# Tuning a minibinder against a Moritella acetyltransferase

The target is a GNAT family acetyltransferase from an unclassified Moritella.

Target sequence: MKLVIGNDPELIGKARKIRHSVFVTEQGIPSQLDSDGLDDGAYHALMTQGDDLVGTARLTLVSPTHATLARVSIMSDFRGQGLSTTLISSLVNKAKELNLNRIEIHAHKNLKHYYESLDFSYIKDAGSVAEHPLIEMHLKLNPE

Starting binder: MSEWRRAWREFSRTLRDGTEEEVAKAGEAFLDALPKDVLDELLEKAGGKREEALRILAFLFTSYSQ

Modelled complex:
């Protein structure tokens, strides 16, 4: 299992293939929405096993000190092995290398405990859609 | 900017900061703005239910798709 982080076009292309399989083909999201214009300016974690694409996640810089983490996706054959935690942790380490102060996420409320186990803190309730409440959480990287 | 891209931006904003009523209103406006063929494909995946279609779209917004 190999993990790389970067922003070169070939890496982004592979990340987009994983997102297309998970968000578009499997979940039915219109492909035009997955391409939101943020990929070229973001850092992407890409996990592979040999020639197989395994998983990806995206860290988007929203200011010199703050980023969002999103687009965590694992190919169905590789789920149930804790690989999302590996992807998220790799981008947290990248954010530390970039001297970022904060990572922001939005998640379904039922993932609150999971993200707290990764040292994220609950901030507030966000929007609710179809009776599924979303929450905003932050990871503070430099407590100065 | 196309009408549906503007409606998507507003729906996304309400998923971050909106009330339940604002989310529902912006979400319905987004579905109304989609091209018919795109909306029909999304509704097929959603079992014909517009509320379920909005829930599916929220997966792009959240940090964890599973």
């Amino acid at each position: 299992m190999k993990l790389v982080i970067g922003n070169d076009p070939e890496l982004i292309g592979k990340a987009r293939k994983i997102r297309h399989s998970v968000f578009v083909t499997e979940q039915g999201i219109p492909s035009q929405l997955d391409s939101d214009g943020l990929d070229d300016g973001a850092y992407h974690a890409l996990m592979t096993q040999g020639d197989d694409l395994v998983g990806t996640a995206r860290l988007t810089l929203v200011s010199p000190t703050h980023a969002t983490l999103a687009r965590v996706s694992i190919m169905s054959d590789f789920r149930g092995q804790g690989l999302s935690t590996t992807l998220i942790s790799s981008l947290v380490n990248k954010a530390k290398e970039l001297n970022l102060n904060r990572i922001e996420i939005h998640a379904h409320k039922n993932l609150k405990h999971y993200y707290e186990s990764l040292d994220f803190s609950y901030i507030k309730d966000a929007g609710s859609v179809a009776e599924h409440p979303l929450i905003e959480m932050h990871l503070k990287l430099n407590p100065e | 900017m196309s009408e549906w891209r503007r409606a998507w931006r507003e729906f996304s904003r309400t998923l971050r900061d909106g009330t339940e009523e604002e989310v529902a209103k912006a979400g319905e406006a987004f579905l109304d703005a989609l091209p018919k063929d795109v909306l029909d494909e999304l509704l097929e995946k959603a079992g014909g239910k517009r509320e379920e279609a909005l829930r599916i779209l929220a997966f792009l917004f959240t940090s964890y798709s599973q």

Every structure and outcome here is a computed prediction, unconfirmed by experiment.

## The tail and the first three helices

Binder S65, in the C-terminal tail, only grazes target Q27. Does S65P make a better or a worse binder? A better one, by prediction, and this candidate becomes the parent, the design on which further swaps are made. Proline rests against target L111, Y114 and Y115, so its ring probably suits this hydrophobic patch, and it may also steady the tail.

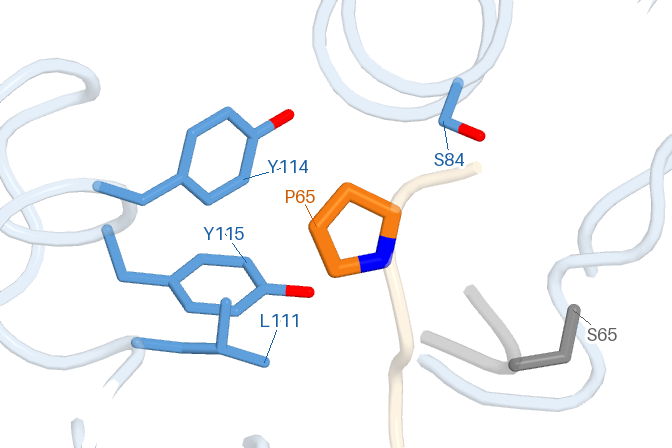
S65P near target S84, L111, Y114 and Y115, with the old binder overlaid on the new pose, the old side chain gray, the new one orange and target residues blue. In every panel, a dashed line is a polar contact in that particular model; the text counts only contacts that most of the models share.

Binder W8, on helix 1, leans on target L33. Is W8R better, worse or the same as the parent? Far worse in the prediction, so tryptophan stays. The candidate cannot be placed reliably on the target, though a charged side chain is plausibly a poor partner for leucine.

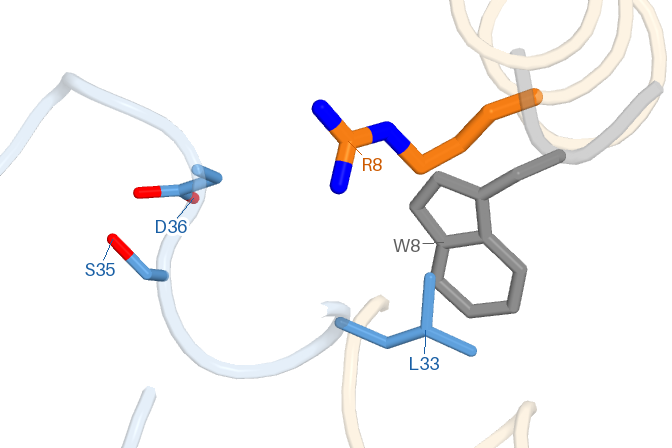
W8R with target L33, S35 and D36.

Binder A24, on helix 2, makes no lasting contact with the target. Does A24T enhance binding? No, predicted binding is about the same, and the parent stands. Threonine finds no steady partner either, which probably explains the indifference.

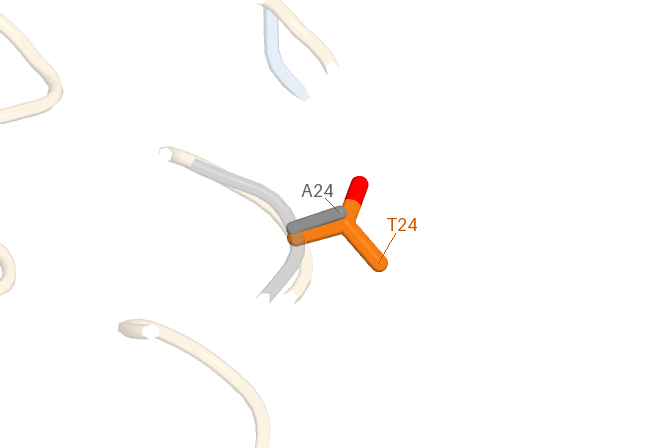
A24T, with no target residue near enough to draw.

Binder V38, on helix 3, sits against target P30. Would we regret ordering V38M? No, it improves predicted binding and joins the parent. Methionine keeps P30 and reaches target Q32 as well. That longer reach may outweigh the losses elsewhere, which include the hydrogen bond from binder K45 to the backbone of target T25.

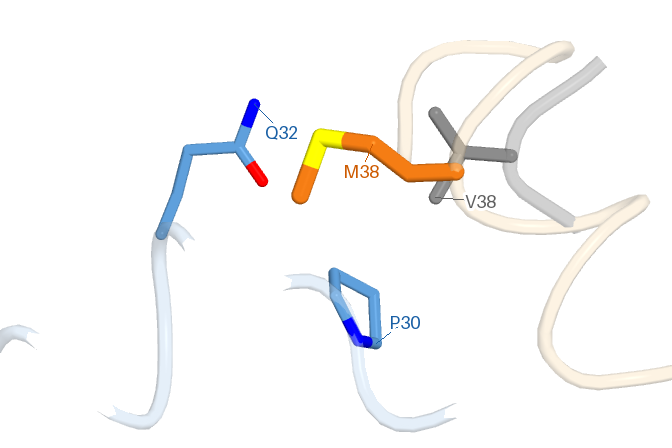
V38M with target P30 and Q32.

## The aromatic residues of helix 4

Binder F61 just brushes target A70 and H106. Does F61L retain, exceed or fall short of the parent's binding? It is predicted to retain it, and the swap is not kept. Leucine only skims target R71 and H106, suggesting that little depends on a ring here.

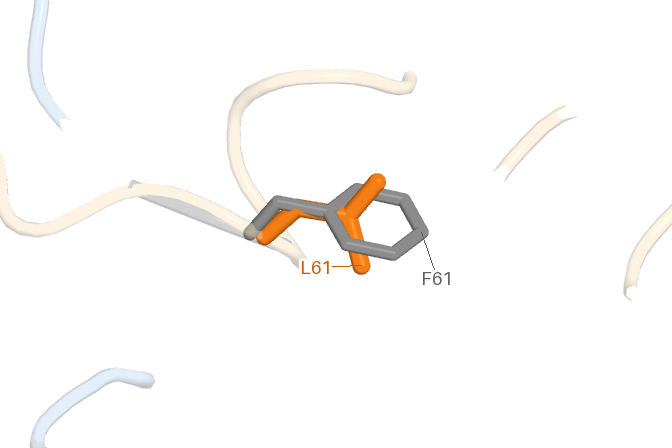
F61L, with no target residue within drawing range.

Binder F59 lies against target F23 and Q27. Does F59A give a better or a worse binder? Neither: modelled binding stays comparable, and the parent keeps F59. Alanine still touches F23 but not Q27, so the ring's extra contact seems dispensable.

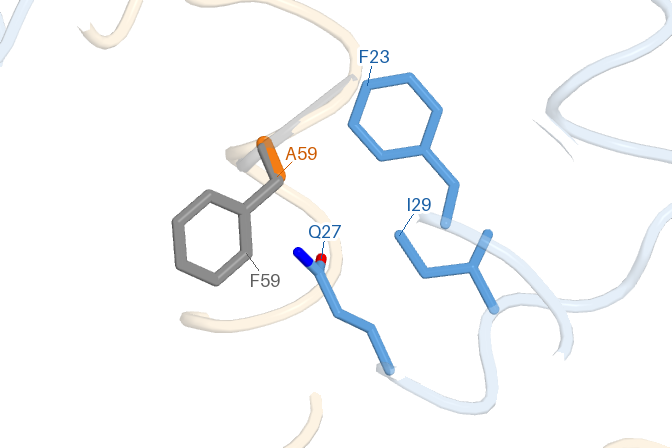
F59A with target F23, Q27 and I29.

## Helices 1 and 2

Binder V23, on helix 2, nestles against target G127 and V129. Is V23D better, worse or the same? Predicted binding is worse, and valine stays. Aspartate trades that packing for a hydrogen bond to the backbone of target S128, which probably cannot repay the lost nonpolar contact and the cost of drawing a charge away from water.

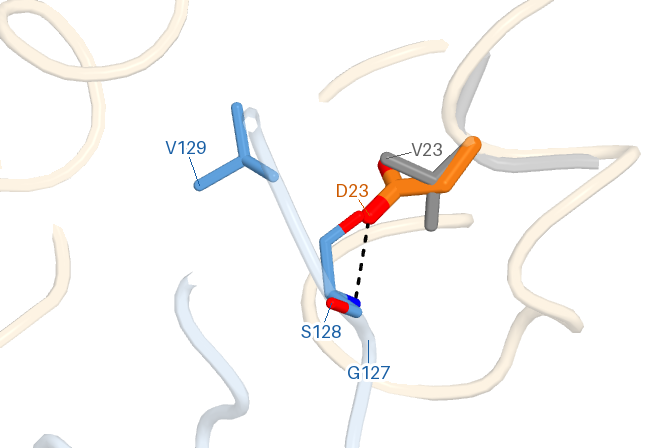
V23D with target G127, S128 and V129.

Binder W8 still rests on target L33 in the parent that now carries M38. Does W8R enhance binding in this setting? No, it sharply reduces predicted binding and is discarded. Arginine hydrogen-bonds to the backbone of target L33 and S35 and touches D36, while binder V23, I56 and L57 lose contacts elsewhere. The new polar bonds apparently cannot replace the broad tryptophan ring, which may help seat the whole binder.

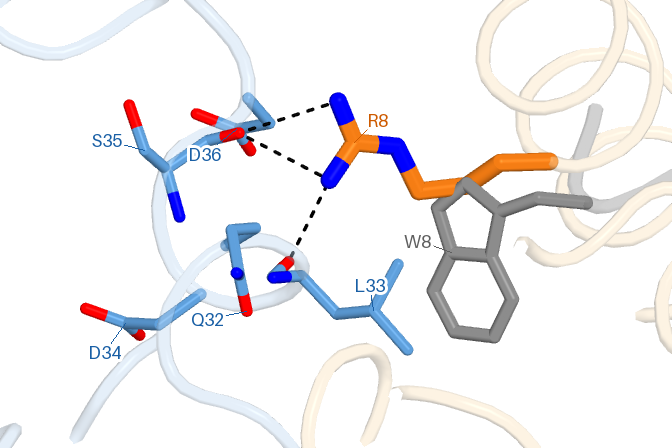
W8R with the target stretch from Q32 to D36.

Binder E20, on helix 2, scarcely reaches target S128. Would E20T be an order to regret? Not really: expected binding is essentially unchanged, and the parent stays. Threonine's contact with S128 is just as faint, so this position is probably peripheral.

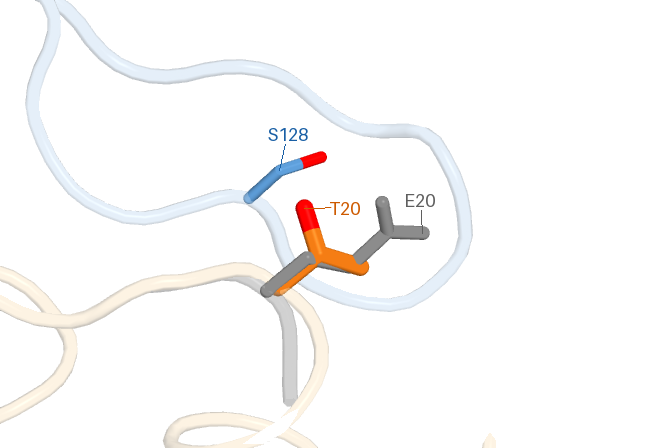
E20T beside target S128.

With binder E20 still at the edge of target S128, does E20Q retain, exceed or fall short of the parent's binding? It retains it in the prediction and is not adopted. Glutamine has no steady target contact. Both neutral replacements suggest that the charge here matters little.

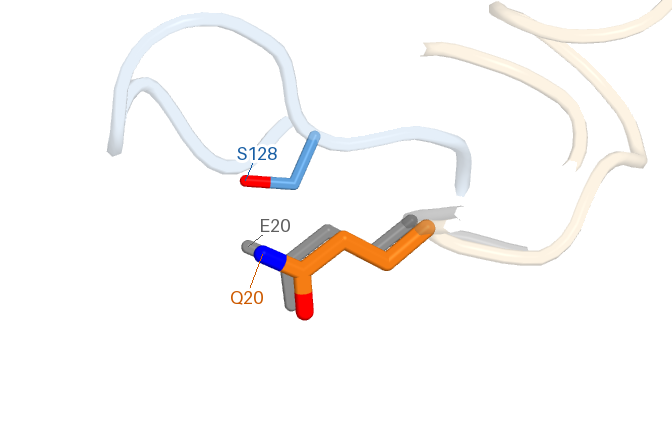
E20Q beside target S128.

## Helix 4 and the tail

Back at binder F59, which touches target F23 and Q27, does F59Y make the binder better or worse? Neither, as computed, so the parent is unchanged. Tyrosine keeps both contacts. Since alanine also does about as well, side-chain size seems to count for little here.

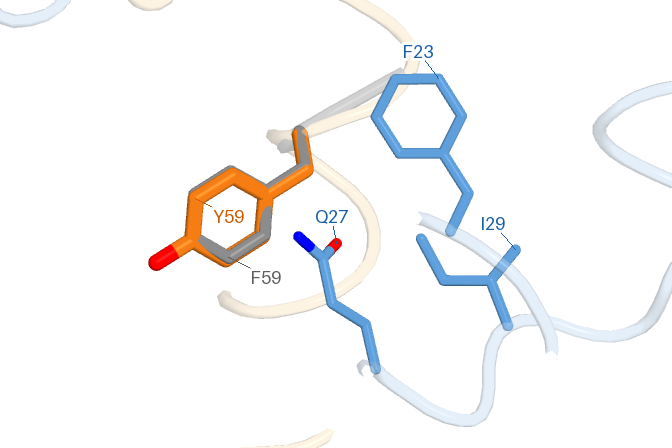
F59Y with target F23, Q27 and I29.

Binder Y64, in the tail, rests on target L111. Is Y64F better, worse or the same? About the same in predicted binding, and tyrosine stays. Phenylalanine makes only glancing contact with target V72, S84, L111 and Y115, so neither the hydroxyl nor the firmer contact with L111 appears essential.

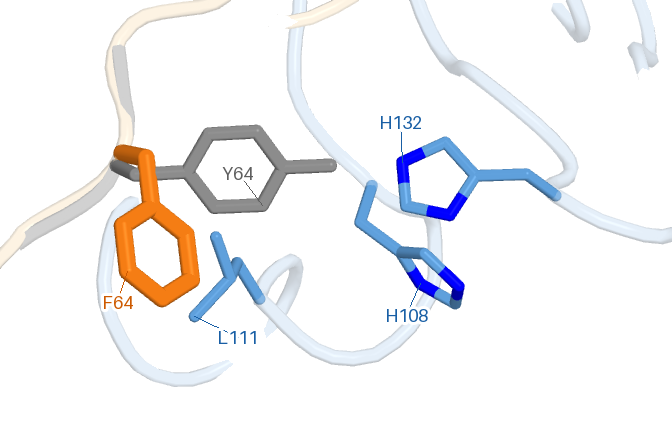
Y64F with target H108, L111 and H132.

Binder L60, on helix 4, is tucked among target F23, I29, L33, D34 and R71, and its backbone hydrogen-bonds to R71. Does L60M enhance binding? No, it reduces predicted binding, and leucine stays. Methionine keeps most of these neighbors but loses D34 and the hydrogen bond. Being hydrophobic seems insufficient, and the pocket probably prefers leucine's branched shape.

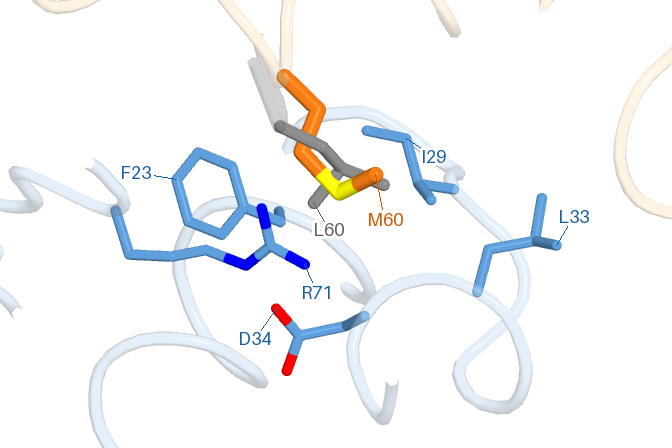
L60M among target F23, I29, L33, D34 and R71.

Binder P65 now lies against target L111 and Y114. Would we regret P65M? Not really: computed binding is much the same, and proline remains. Methionine instead meets target V22, S73, I74 and R79, and its backbone bonds to target S84, a link that binder Q66 loses. The tail appears to exchange one workable arrangement for another.

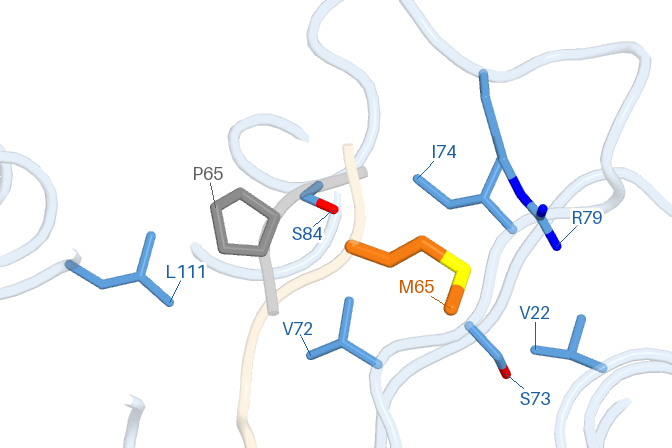
P65M with target residues including V22, S73, I74, R79 and S84.

Binder L60 still occupies the pocket of target F23, I29, L33, D34 and R71. Does L60E retain, exceed or fall short of the parent's binding? It is predicted to fall far short and is dropped. Glutamate merely grazes R71, and binder I56 and F59 lose hold of target Q27. Despite the nearby arginine, a carboxylate probably fits badly among nonpolar walls and the acidic D34.

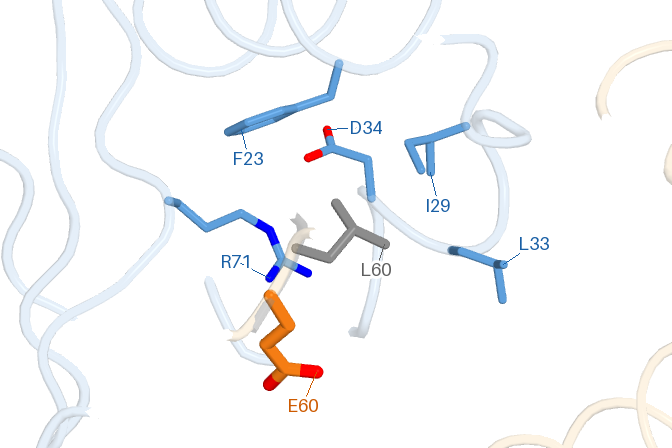
L60E among target F23, I29, L33, D34 and R71.

Binder S63, at the start of the tail, hydrogen-bonds to the backbone of target L69, while its own backbone bonds to target H106 and Y115. Does S63N give a better or a worse binder? A better one, by prediction, and this candidate becomes the parent. Asparagine bonds to the backbone of target R71, V72 and H106, keeps the Y115 link, and fits against A70, V72 and I105. Its longer amide probably bridges these backbone groups better than a hydroxyl can. The gain comes even though binder D17 loses its salt bridge to target K124, perhaps offset by D17 also leaving the like-charged target E136.

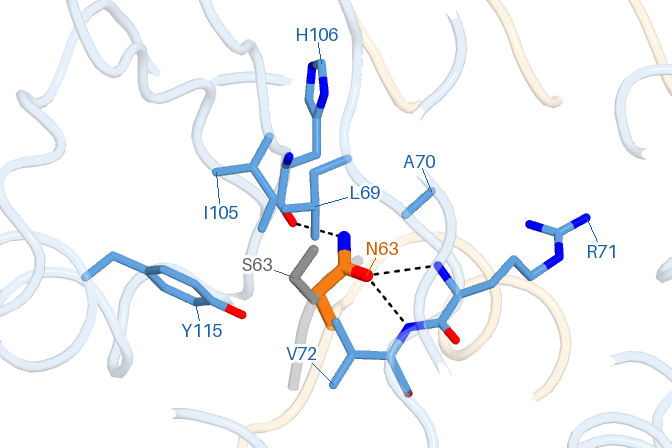
S63N with target L69, A70, R71, V72, I105, H106 and Y115.

Binder I56, on helix 4, presses on target I29. Is I56L better, worse or the same? Predicted binding is far worse, so isoleucine stays. Leucine hardly reaches target Q27 and I29. Binder R16, L54 and F59 also lose the links to target H106, V129 and H132 that arrived with N63. Moving the side chain's branch point may shift how the whole helix sits.

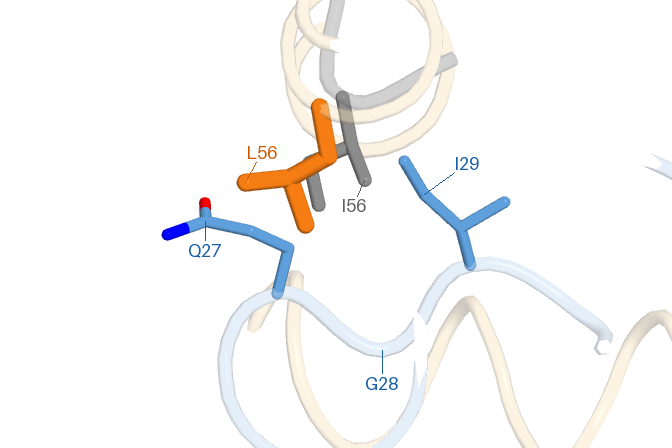
I56L with target Q27, G28 and I29.

## The whole interface

The best design carries V38M/S63N/P65 in place of the original valine and two serines, that is, the swaps V38M/S63N/S65P. It is predicted to bind far better than the start, with a confidently modelled interface.

Final binder: MSEWRRAWREFSRTLRDGTEEEVAKAGEAFLDALPKDMLDELLEKAGGKREEALRILAFLFTNYPQ

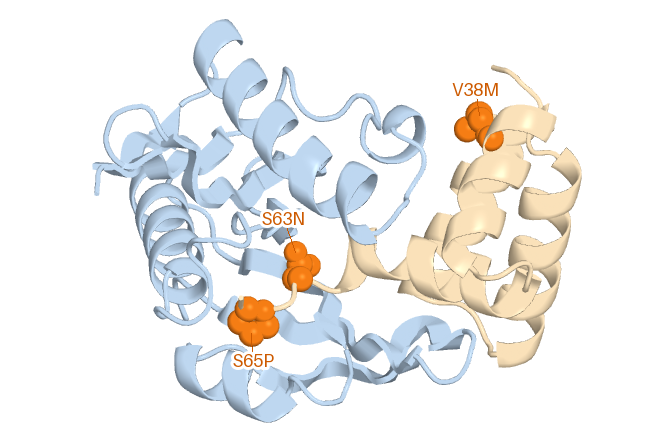
The final complex, with the target pale blue, the binder pale orange and the side chains changed by V38M/S63N/S65P as orange spheres.

What does this target want from a binder? The predictions favor closely fitted nonpolar side chains around target F23, I29 and L33: tryptophan at binder position 8, isoleucine at 56 and leucine at 60. They also favor valine at binder position 23 against target V129, and methionine at 38 spanning target P30 and Q32. In the binder's tail, they favor asparagine at 63 to bond with the target's backbone, and a nonpolar residue at 65, where proline and methionine do comparably.

Binder positions 20, 24, 59, 61 and 64 tolerate the swaps tried, without predicted gain. The predictions argue against putting charge at binder positions 8, 23 and 60, even where it offers a new hydrogen bond, and against assuming that a similar hydrophobic residue will serve at 56 or 60.